# Changing side chains in a minibinder for a TNT 1-94 Pol polyprotein

Target sequence: MEESKEVATPMEINLNLKNESDTCFEAPYQNLIGGLMYLSVLTRPDISYPVSYLSQFNTCYSETHWKHVKRILKYLKGTKEYGIRFVKDDNYMRGYVDASWGSNFNDRKSYTGFCFCFSNGPIVWESRKQNTVALSSTEAEYIAISEATREAIFLKNLLYEILSIDECIVLYNDNMGAQKLATNPLLNKRTKHIDIRYHFVTEAVNKNLIELKYLDTTNMPADMLTKSLSPNKHNKFLEELGLVNVV

Starting binder: MFTLEKLRKRIKKWLKHILKVDEDSEFVLPLNSEEVIDKFVEIFEGDEPMDEEELEELMKKLLR

The two are predicted to dock like this:
């Protein structure tokens, strides 16, 4: 019933949808999700998590799911004048990474979210359901850090190609346990199922390709890529990422 | 339709654009034209059945 009102966020907080198998409802669900995914990847980090979350229902949606996908359209309509504000600075790439442990109740998989900013504006971002079930928040965060590290290495090589910049990329995360695993030659009895990722991340740190730094959870803009946020928190991170109304 | 190659090209394009801007200045890169977003919304909320060819043509414009 609130379809005529402007929406401040692309997704309601605490939304928990289930697979629907017995429905006669038909809509161009996959086409809309495909178009939204395209927008999310190219220009709209703020809808990336909602689109990724709703895409899991491409073959098992209902009218309820369709209404939540249509909410993203209402959000886009209200934010069509948005742009990314860049502030020319010292030419350093900064990354933010977060994981939402076990947040997908259908399969208990975690979400990875990362965003890389240059000149204070986002240039690369992703929201993605992890392929495996993480056994702790620390493991979920470490998996997310490994995925962001792969992207950071790509961006580092790209910056060198274009700008002759050969600087370490700082990657912020909010999990001290994952940071300790990544920076210490630690004896870890649970390393077998993350062993390749452990070595990949620690090698990247040792080669000075990335630097891991702690950032408090309340200031982590990558939260927008792993979970739905209240309107106030959503707007805080939009502003921090430079997503502004150009009019 | 969408490929990782196109994303890499967009990233390069944005980085090169940022580097052409004067030192100490700020600028805003518009994310989408209002016309494109209005048309995208109309394709799914309009009175006509969804047109896949029209959607694909619109998505190509977003690479601009």
């Amino acid at each position: 019933m609130e379809e005529s009102k402007e929406v401040a966020t692309p997704m309601e907080i605490n939304l928990n949808l289930k697979n629907e198998s017995d429905t006669c409802f038909e809509a161009p669900y996959q086409n809309l999700i495909g178009g939204l995914m395209y927008l999310s990847v190219l220009t709209r980090p703020d809808i990336s998590y909602p689109v990724s979350y709703l895409s899991q229902f491409n073959t098992c949606y209902s009218e309820t799911h369709w209404k939540h996908v249509k909410r993203i359209l209402k959000y886009l309509k209200g934010t069509k004048e948005y742009g990314i504000r860049f502030v020319k600075d010292d030419n350093y790439m900064r990354g933010y990474v977060d994981a939402s442990w076990g947040s997908n109740f259908n399969d208990r998989k975690s979400y990875t979210g990362f965003c890389f900013c240059f000149s204070n504006g986002p240039i690369v971002w992703e929201s993605r359901k992890q392929n495996t079930v993480a056994l702790s928040s620390t493991e979920a965060e470490y998996i997310a850090i490994s995925e962001a590290t792969r992207e950071a290495i790509f961006l580092k090589n790209l910056l060198y190609e274009i700008l002759s910049i050969d600087e370490c990329i700082v990657l912020y995360n909010d999990n001290m346990g994952a940071q300790k695993l990544a920076t210490n030659p630690l004896l870890n009895k649970r390393t077998k199922h993350i062993d390749i990722r452990y070595h990949f991340v620690t090698e990247a740190v040792n080669k000075n390709l990335i630097e891991l730094k702690y950032l408090d959870t309340t200031n982590m803009p990558a939260d927008m890529l792993t979970k739905s946020l209240s309107p106030n928190k959503h707007n805080k991170f939009l502003e921090e990422l430079g997503l502004v109304n150009v009019v | 339709m969408f490929t990782l190659e196109k994303l890499r090209k967009r990233i390069k394009k944005w980085l090169k654009h940022i580097l052409k801007v004067d030192e100490d200045s700020e600028f805003v890169l518009p994310l989408n034209s209002e016309e494109v977003i209005d048309k995208f919304v109309e394709i799914f909320e309009g009175d006509e059945p969804m047109d896949e060819e029209e959607l694909e043509e619109l998505m190509k414009k977003l690479l601009r």

The target was the retrovirus-related Pol polyprotein from transposon TNT 1-94, from Endopterygota, possibly a single domain of it. The 64-residue binder laid its first helix across a hydrophobic surface including target Phe118, Ile123 and Leu158. Its strand paired with the target backbone from Ile84 to Lys88, while its second and third helices covered target residues from Pro28 to Leu42.

All structures and outcomes here were computed, and no affinity was measured. Each trial was compared with the template, the best design so far.

## Trial 1: Phe44→Ala + Met59→Phe

Binder Phe44, in the second helix, touched target Pro28, Asn31 and Leu32, while binder Met59, in the third, met target Tyr38. With both replaced, the design ranked far higher and became the template.

Ala44 touched target Trp66, Phe59 lay against target Tyr38 and Leu39, and binder Ile43 reached target Pro28. Less bulk may have let the second helix settle, or the new ring may have improved hydrophobic packing. Neither change was tested alone.

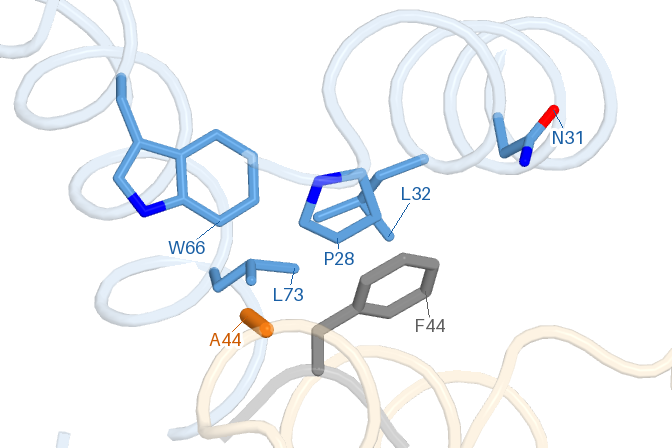
Phe44→Ala, with the old side chain gray, the new one orange, and target Pro28, Asn31, Leu32, Trp66 and Leu73 blue. These views use one predicted model apiece and draw its polar contacts as dashes; only those that persist from model to model count as bonds in the text.

## Trial 2: Leu19→Tyr

Leu19, in the binder's first helix, rested on target Leu163. Tyrosine ranked about the same and was not kept. It reached target Asn91 and Ile165 as well and made a backbone hydrogen bond to target Lys88. Binder Asp24 lost its bond to that lysine, perhaps offsetting the gain.

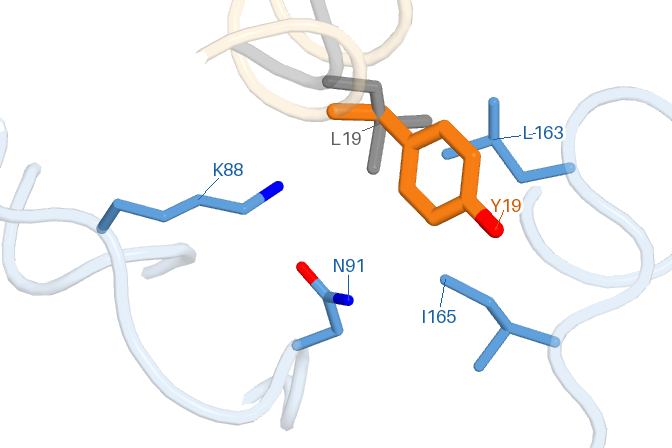
Leu19→Tyr beside target Lys88, Asn91, Leu163 and Ile165.

## Trial 3: Met50→Tyr

Met50, in a binder loop, lay against target Asn31 and Leu32. The tyrosine variant was predicted to bind far worse and was discarded. The ring touched target Asn31, Gly34 and Gly35, while the binder's first helix lost some packing. A rigid ring may have fitted poorly where flexible methionine could bend, shifting the binder.

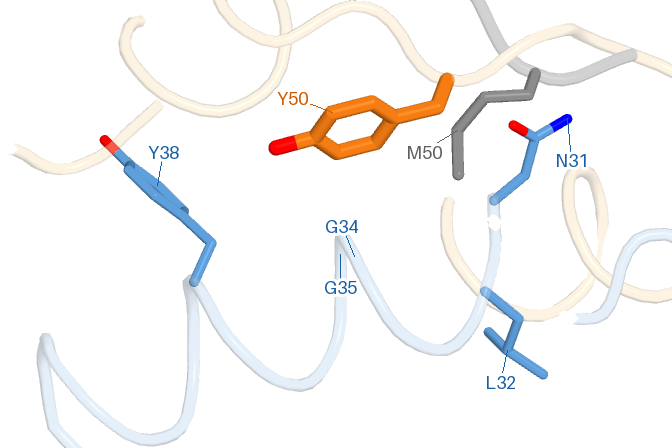
Met50→Tyr near target Asn31, Leu32, Gly34 and Gly35.

## Trial 4: Leu15→Val + Ser25→Gln

Binder Leu15, in the first helix, contacted target Phe118, Ile123 and Leu159, and binder Ser25 paired with the backbone of target Lys88. The changes left the ranking level, so the template stood. Valine traded target Ile123 for Ile162, plausibly an even hydrophobic exchange. Glutamine kept the strand pairing, which needs no side-chain atoms.

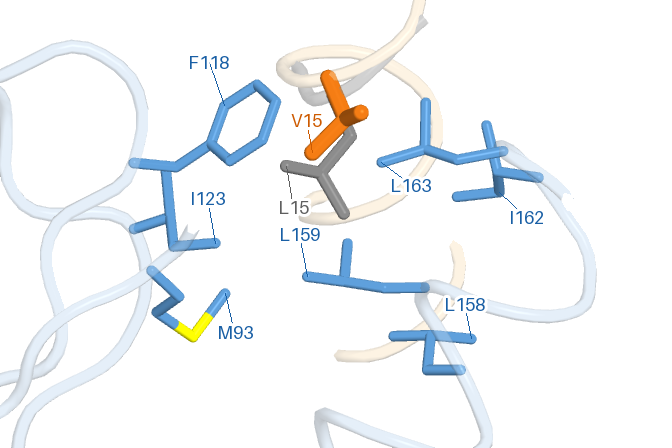
Leu15→Val among target Phe118, Ile123, Leu159 and Ile162.

## Trial 5: Val28→Thr

Val28, on the binder's strand, touched target Gly83, Arg85, Val244 and Val246. Threonine was expected neither to help nor to hurt and was not adopted. Similar in shape but more polar, it retained only target Gly83 and Arg85, suggesting that the target valines contributed little.

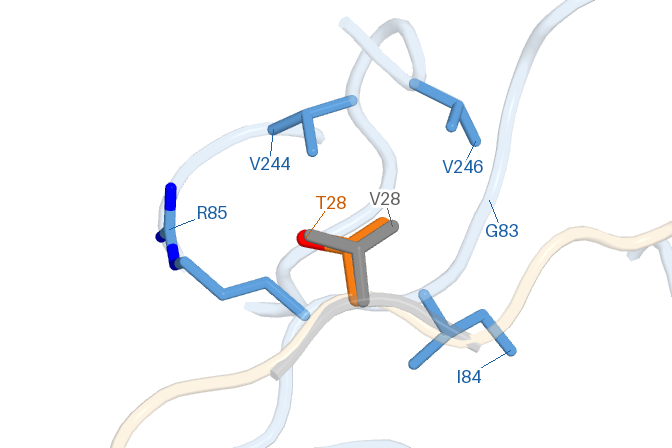
Val28→Thr with target Gly83, Arg85, Val244 and Val246.

## Trial 6: Glu23→Gln

Binder loop residue Glu23 only grazed target Lys88. Glutamine ranked alongside the template, which was retained. The neutral amide formed hydrogen bonds with target Asp90 and the backbone of Asp89, but competition from water may have limited their value.

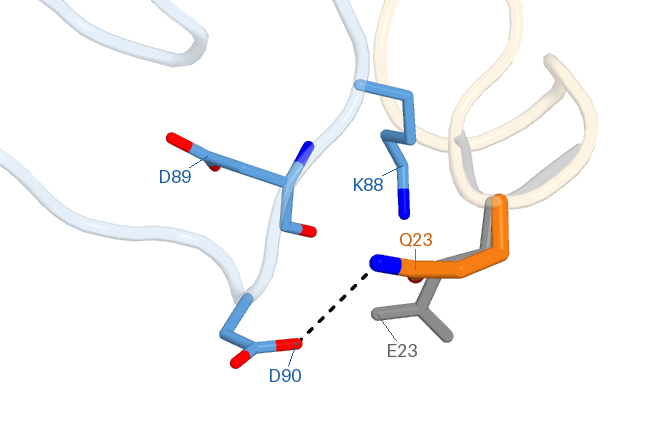
Glu23→Gln beside target Lys88, Asp89 and Asp90.

## Trial 7: Ile43→Val

Ile43, in the binder's second helix, leaned on target Pro28. Shortening it to valine was predicted to stabilize the complex, and this design became the template.

Valine kept that contact. Nearby, binder Pro49 now touched target Asn31, to which binder Met50 gained a backbone hydrogen bond; binder Met1 gained another to target Tyr38. Removing one carbon probably let the loop after the helix sit closer to the target.

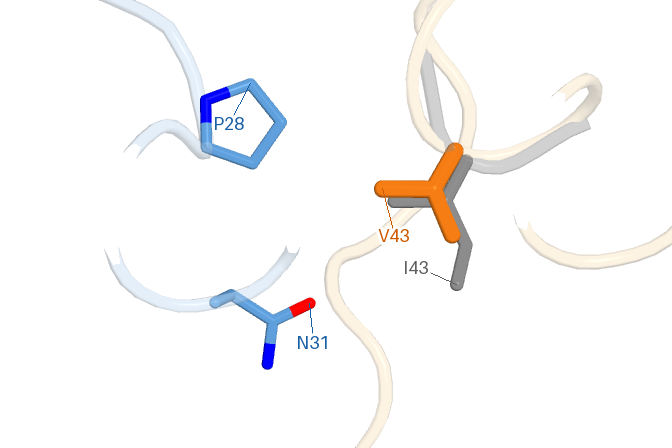
Ile43→Val near target Pro28 and Asn31.

## Trial 8: Phe27→Val + Ser33→Asn

Binder Phe27, on the strand, met target Phe86 through both backbone bonding and packing. Binder Ser33, in the second helix, brushed target Leu39, Thr43, Arg44 and Lys80. Together the changes made little predicted difference and were dropped.

Valine kept the backbone bond but lost the packing, while asparagine formed hydrogen bonds with target Thr43 and Arg44. Both changes may have been neutral, or they may have cancelled.

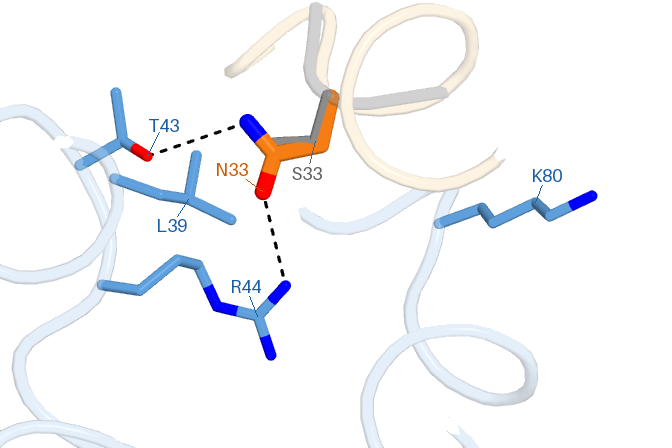
Ser33→Asn among target Leu39, Thr43, Arg44 and Lys80.

## Trial 9: Val28→Thr

In the newer template, binder Val28 still touched target Gly83, Arg85, Val244 and Val246. Threonine again ranked level and was left out. It shed the same contacts with the target valines, supporting the inference that they were dispensable.

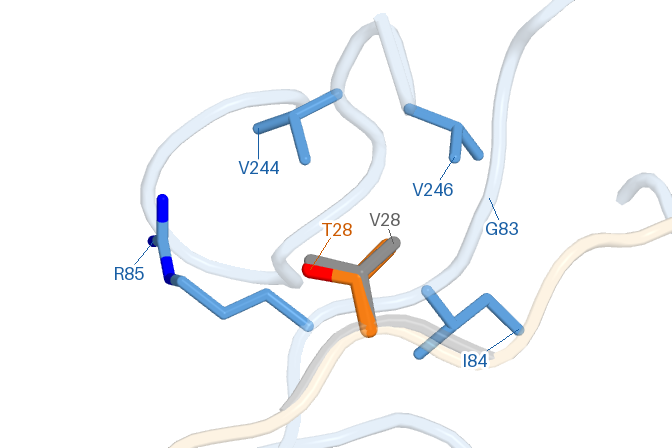
Val28→Thr beside target Gly83, Arg85, Val244 and Val246.

## Trial 10: Leu15→Ile

Binder Leu15 sat against target Phe118, Ile123 and Leu159. The isoleucine variant was predicted to bind about as well, leaving the template unchanged. It exchanged target Leu159 for Ile162. As with valine, this hydrophobic patch seemed to accept a different aliphatic shape.

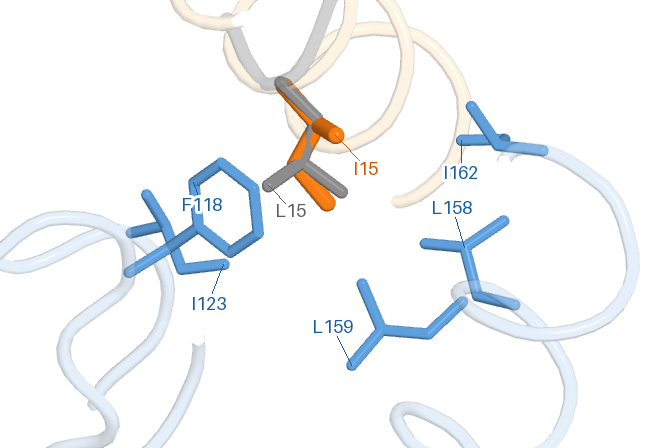
Leu15→Ile among target Phe118, Ile123, Leu159 and Ile162.

## Trial 11: Phe27→Val + Leu63→Phe

Binder Phe27 lay against target Phe86, and binder Leu63, in the third helix, against target Leu42. This pair of changes was predicted to destabilize the complex and was rejected.

Val27 kept only its backbone bond, Phe63 still touched target Leu42, and the first helix lost contacts. New salt bridges to target Arg85 and Lys88 did not compensate. Since Val27 had been tolerated in trial 8, the bulkier Phe63 was the likelier cause, although Asn33 could have masked a cost there.

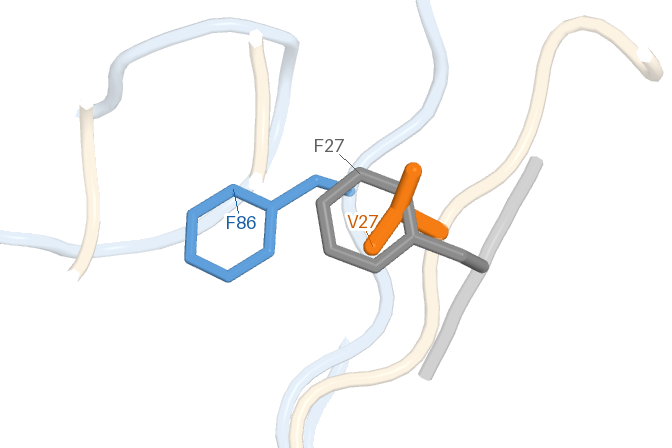
Phe27→Val beside target Phe86.

## Trial 12: Met50→His

Binder Met50 now held target Asn31 through packing and a backbone hydrogen bond. Histidine ranked lower, so methionine stayed. The bond survived, but the packing disappeared. As with tyrosine, a ring seemed a poor substitute for a flexible, nonpolar chain.

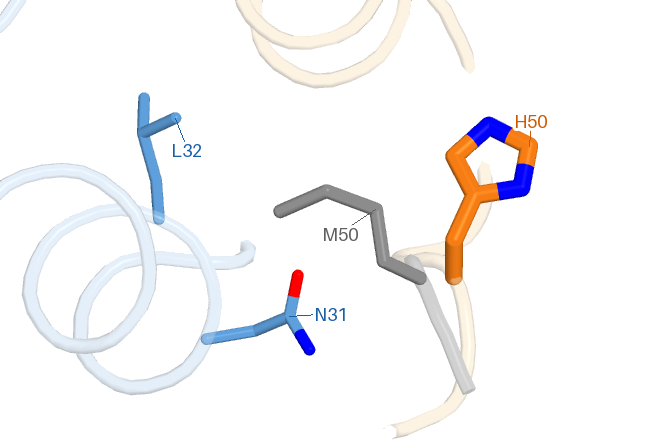
Met50→His near target Asn31 and Leu32.

## Trial 13: Glu34→Ala

Glu34, in the binder's second helix, touched target Lys80. Alanine had little predicted effect and was not carried forward. It preserved the contact, suggesting that the acidic group offered little net benefit.

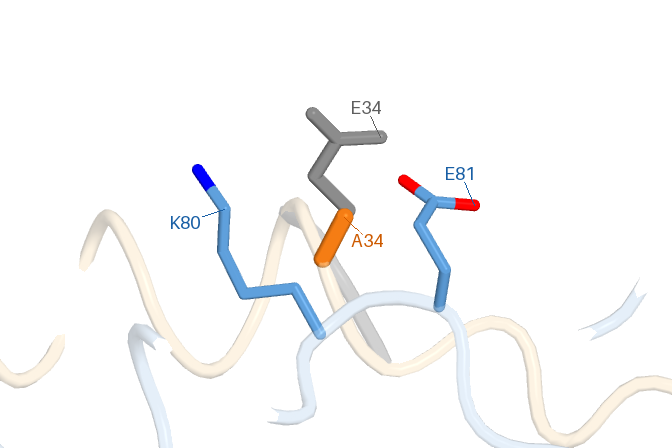
Glu34→Ala beside target Lys80 and Glu81.

## Trial 14: Leu19→Tyr + Glu34→Ala

Binder Leu19 and Glu34 contacted target Leu163 and Lys80, respectively. The combination ranked about level with the template and did not replace it. Both contacts remained, and tyrosine added target Tyr92, Ile165 and a backbone bond to Lys88. Packing lost by binder Arg10 and Ile11 may have balanced these gains.

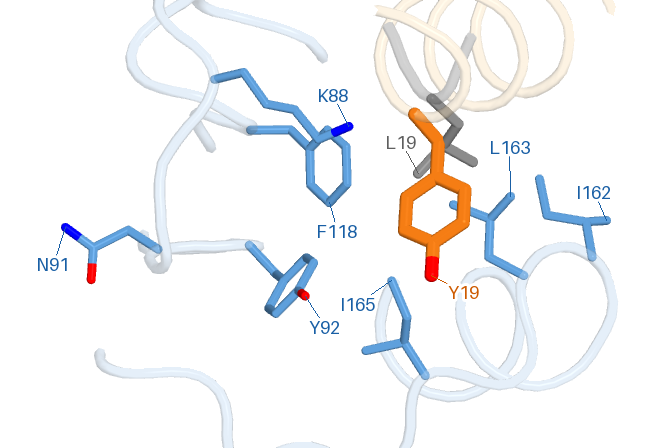
Leu19→Tyr among target Lys88, Tyr92, Leu163 and Ile165.

## Trial 15: Val41→Ile

Binder Val41, in the second helix, rested against target Lys77. Predicted binding scarcely moved with isoleucine, and valine was retained. The larger side chain met the same lysine, so its extra carbon apparently found nothing useful to fill.

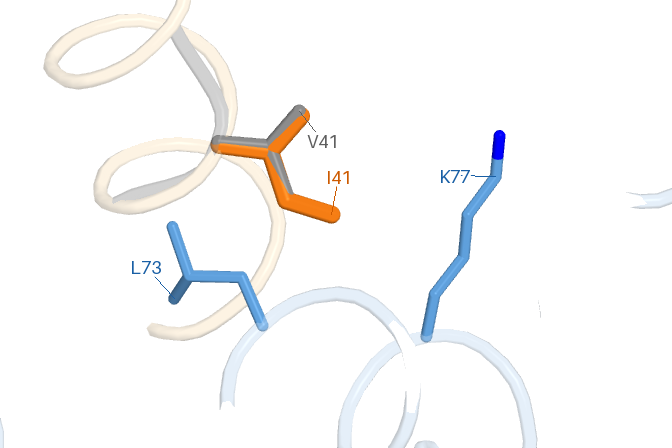
Val41→Ile near target Leu73 and Lys77.

## Trial 16: Glu23→Gly

Binder Glu23 had only marginal contact with target Lys88, Asp89 and Asp90. Removing its side chain left the ranking much the same, and the template stood. Glycine merely skimmed target Lys88. Taken with the glutamine result, this suggested that the side chain mattered little.

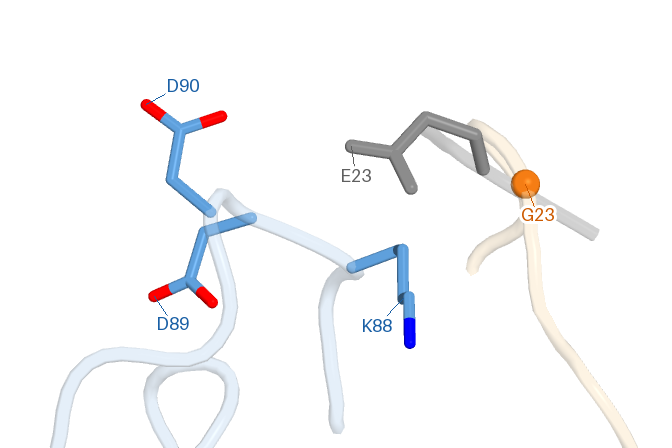
Glu23→Gly with target Lys88, Asp89 and Asp90.

## Trial 17: Asp38→Glu

Asp38, in the binder's second helix, formed a salt bridge with target Lys80. Glutamate ranked about equally and was not kept. The longer side chain made no lasting target contact, implying that the bridge had been worth little.

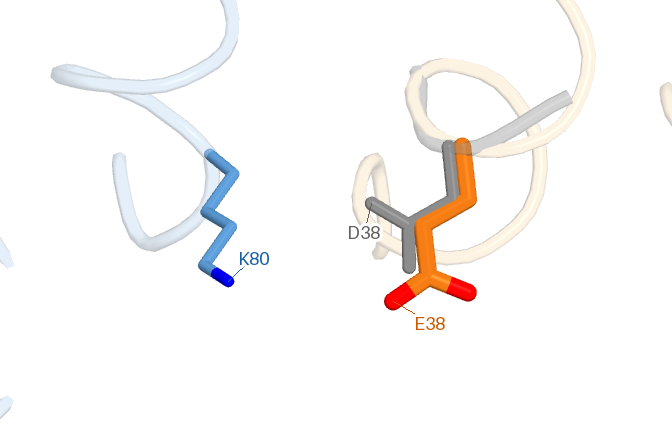
Asp38→Glu beside target Lys80.

## The final design and the target's preferences

The best design carried Ile43→Val + Phe44→Ala + Met59→Phe. It ranked far higher than the start, and its interface was predicted with confidence.

Final binder: MFTLEKLRKRIKKWLKHILKVDEDSEFVLPLNSEEVIDKFVEVAEGDEPMDEEELEELFKKLLR

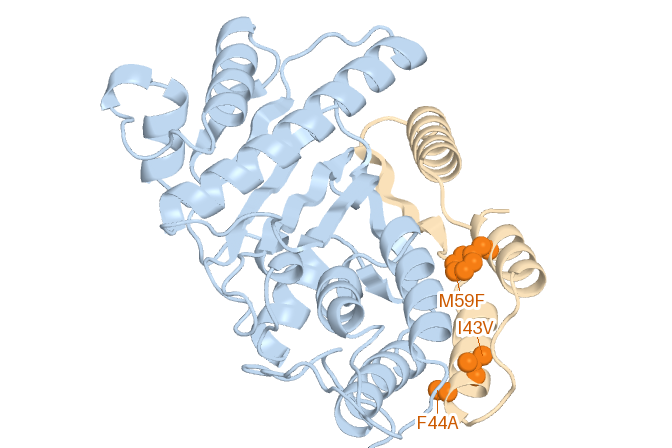
The final complex, with the target pale blue, the binder pale orange and the changed side chains as orange spheres.

The modelled interface rested on hydrophobic binder residues: Ile11, Trp14 and Leu15 around target Ile123, and Phe40 and Leu62 around target Leu39. Binder Arg10 and the strand supplied hydrogen bonds to the target backbone. Of the binder residues just named, only Leu15 was varied, and it tolerated valine and isoleucine.

The predictions favored valine at binder position 43 against target Pro28, small alanine at 44 together with aromatic phenylalanine at 59, and flexible methionine at 50 against target Asn31. They were largely indifferent to the changes tried at binder positions 19, 23, 28, 34, 38 and 41, even when hydrogen bonds were added. They favored avoiding tyrosine or histidine at 50, and the combination of valine at 27 with phenylalanine at 63.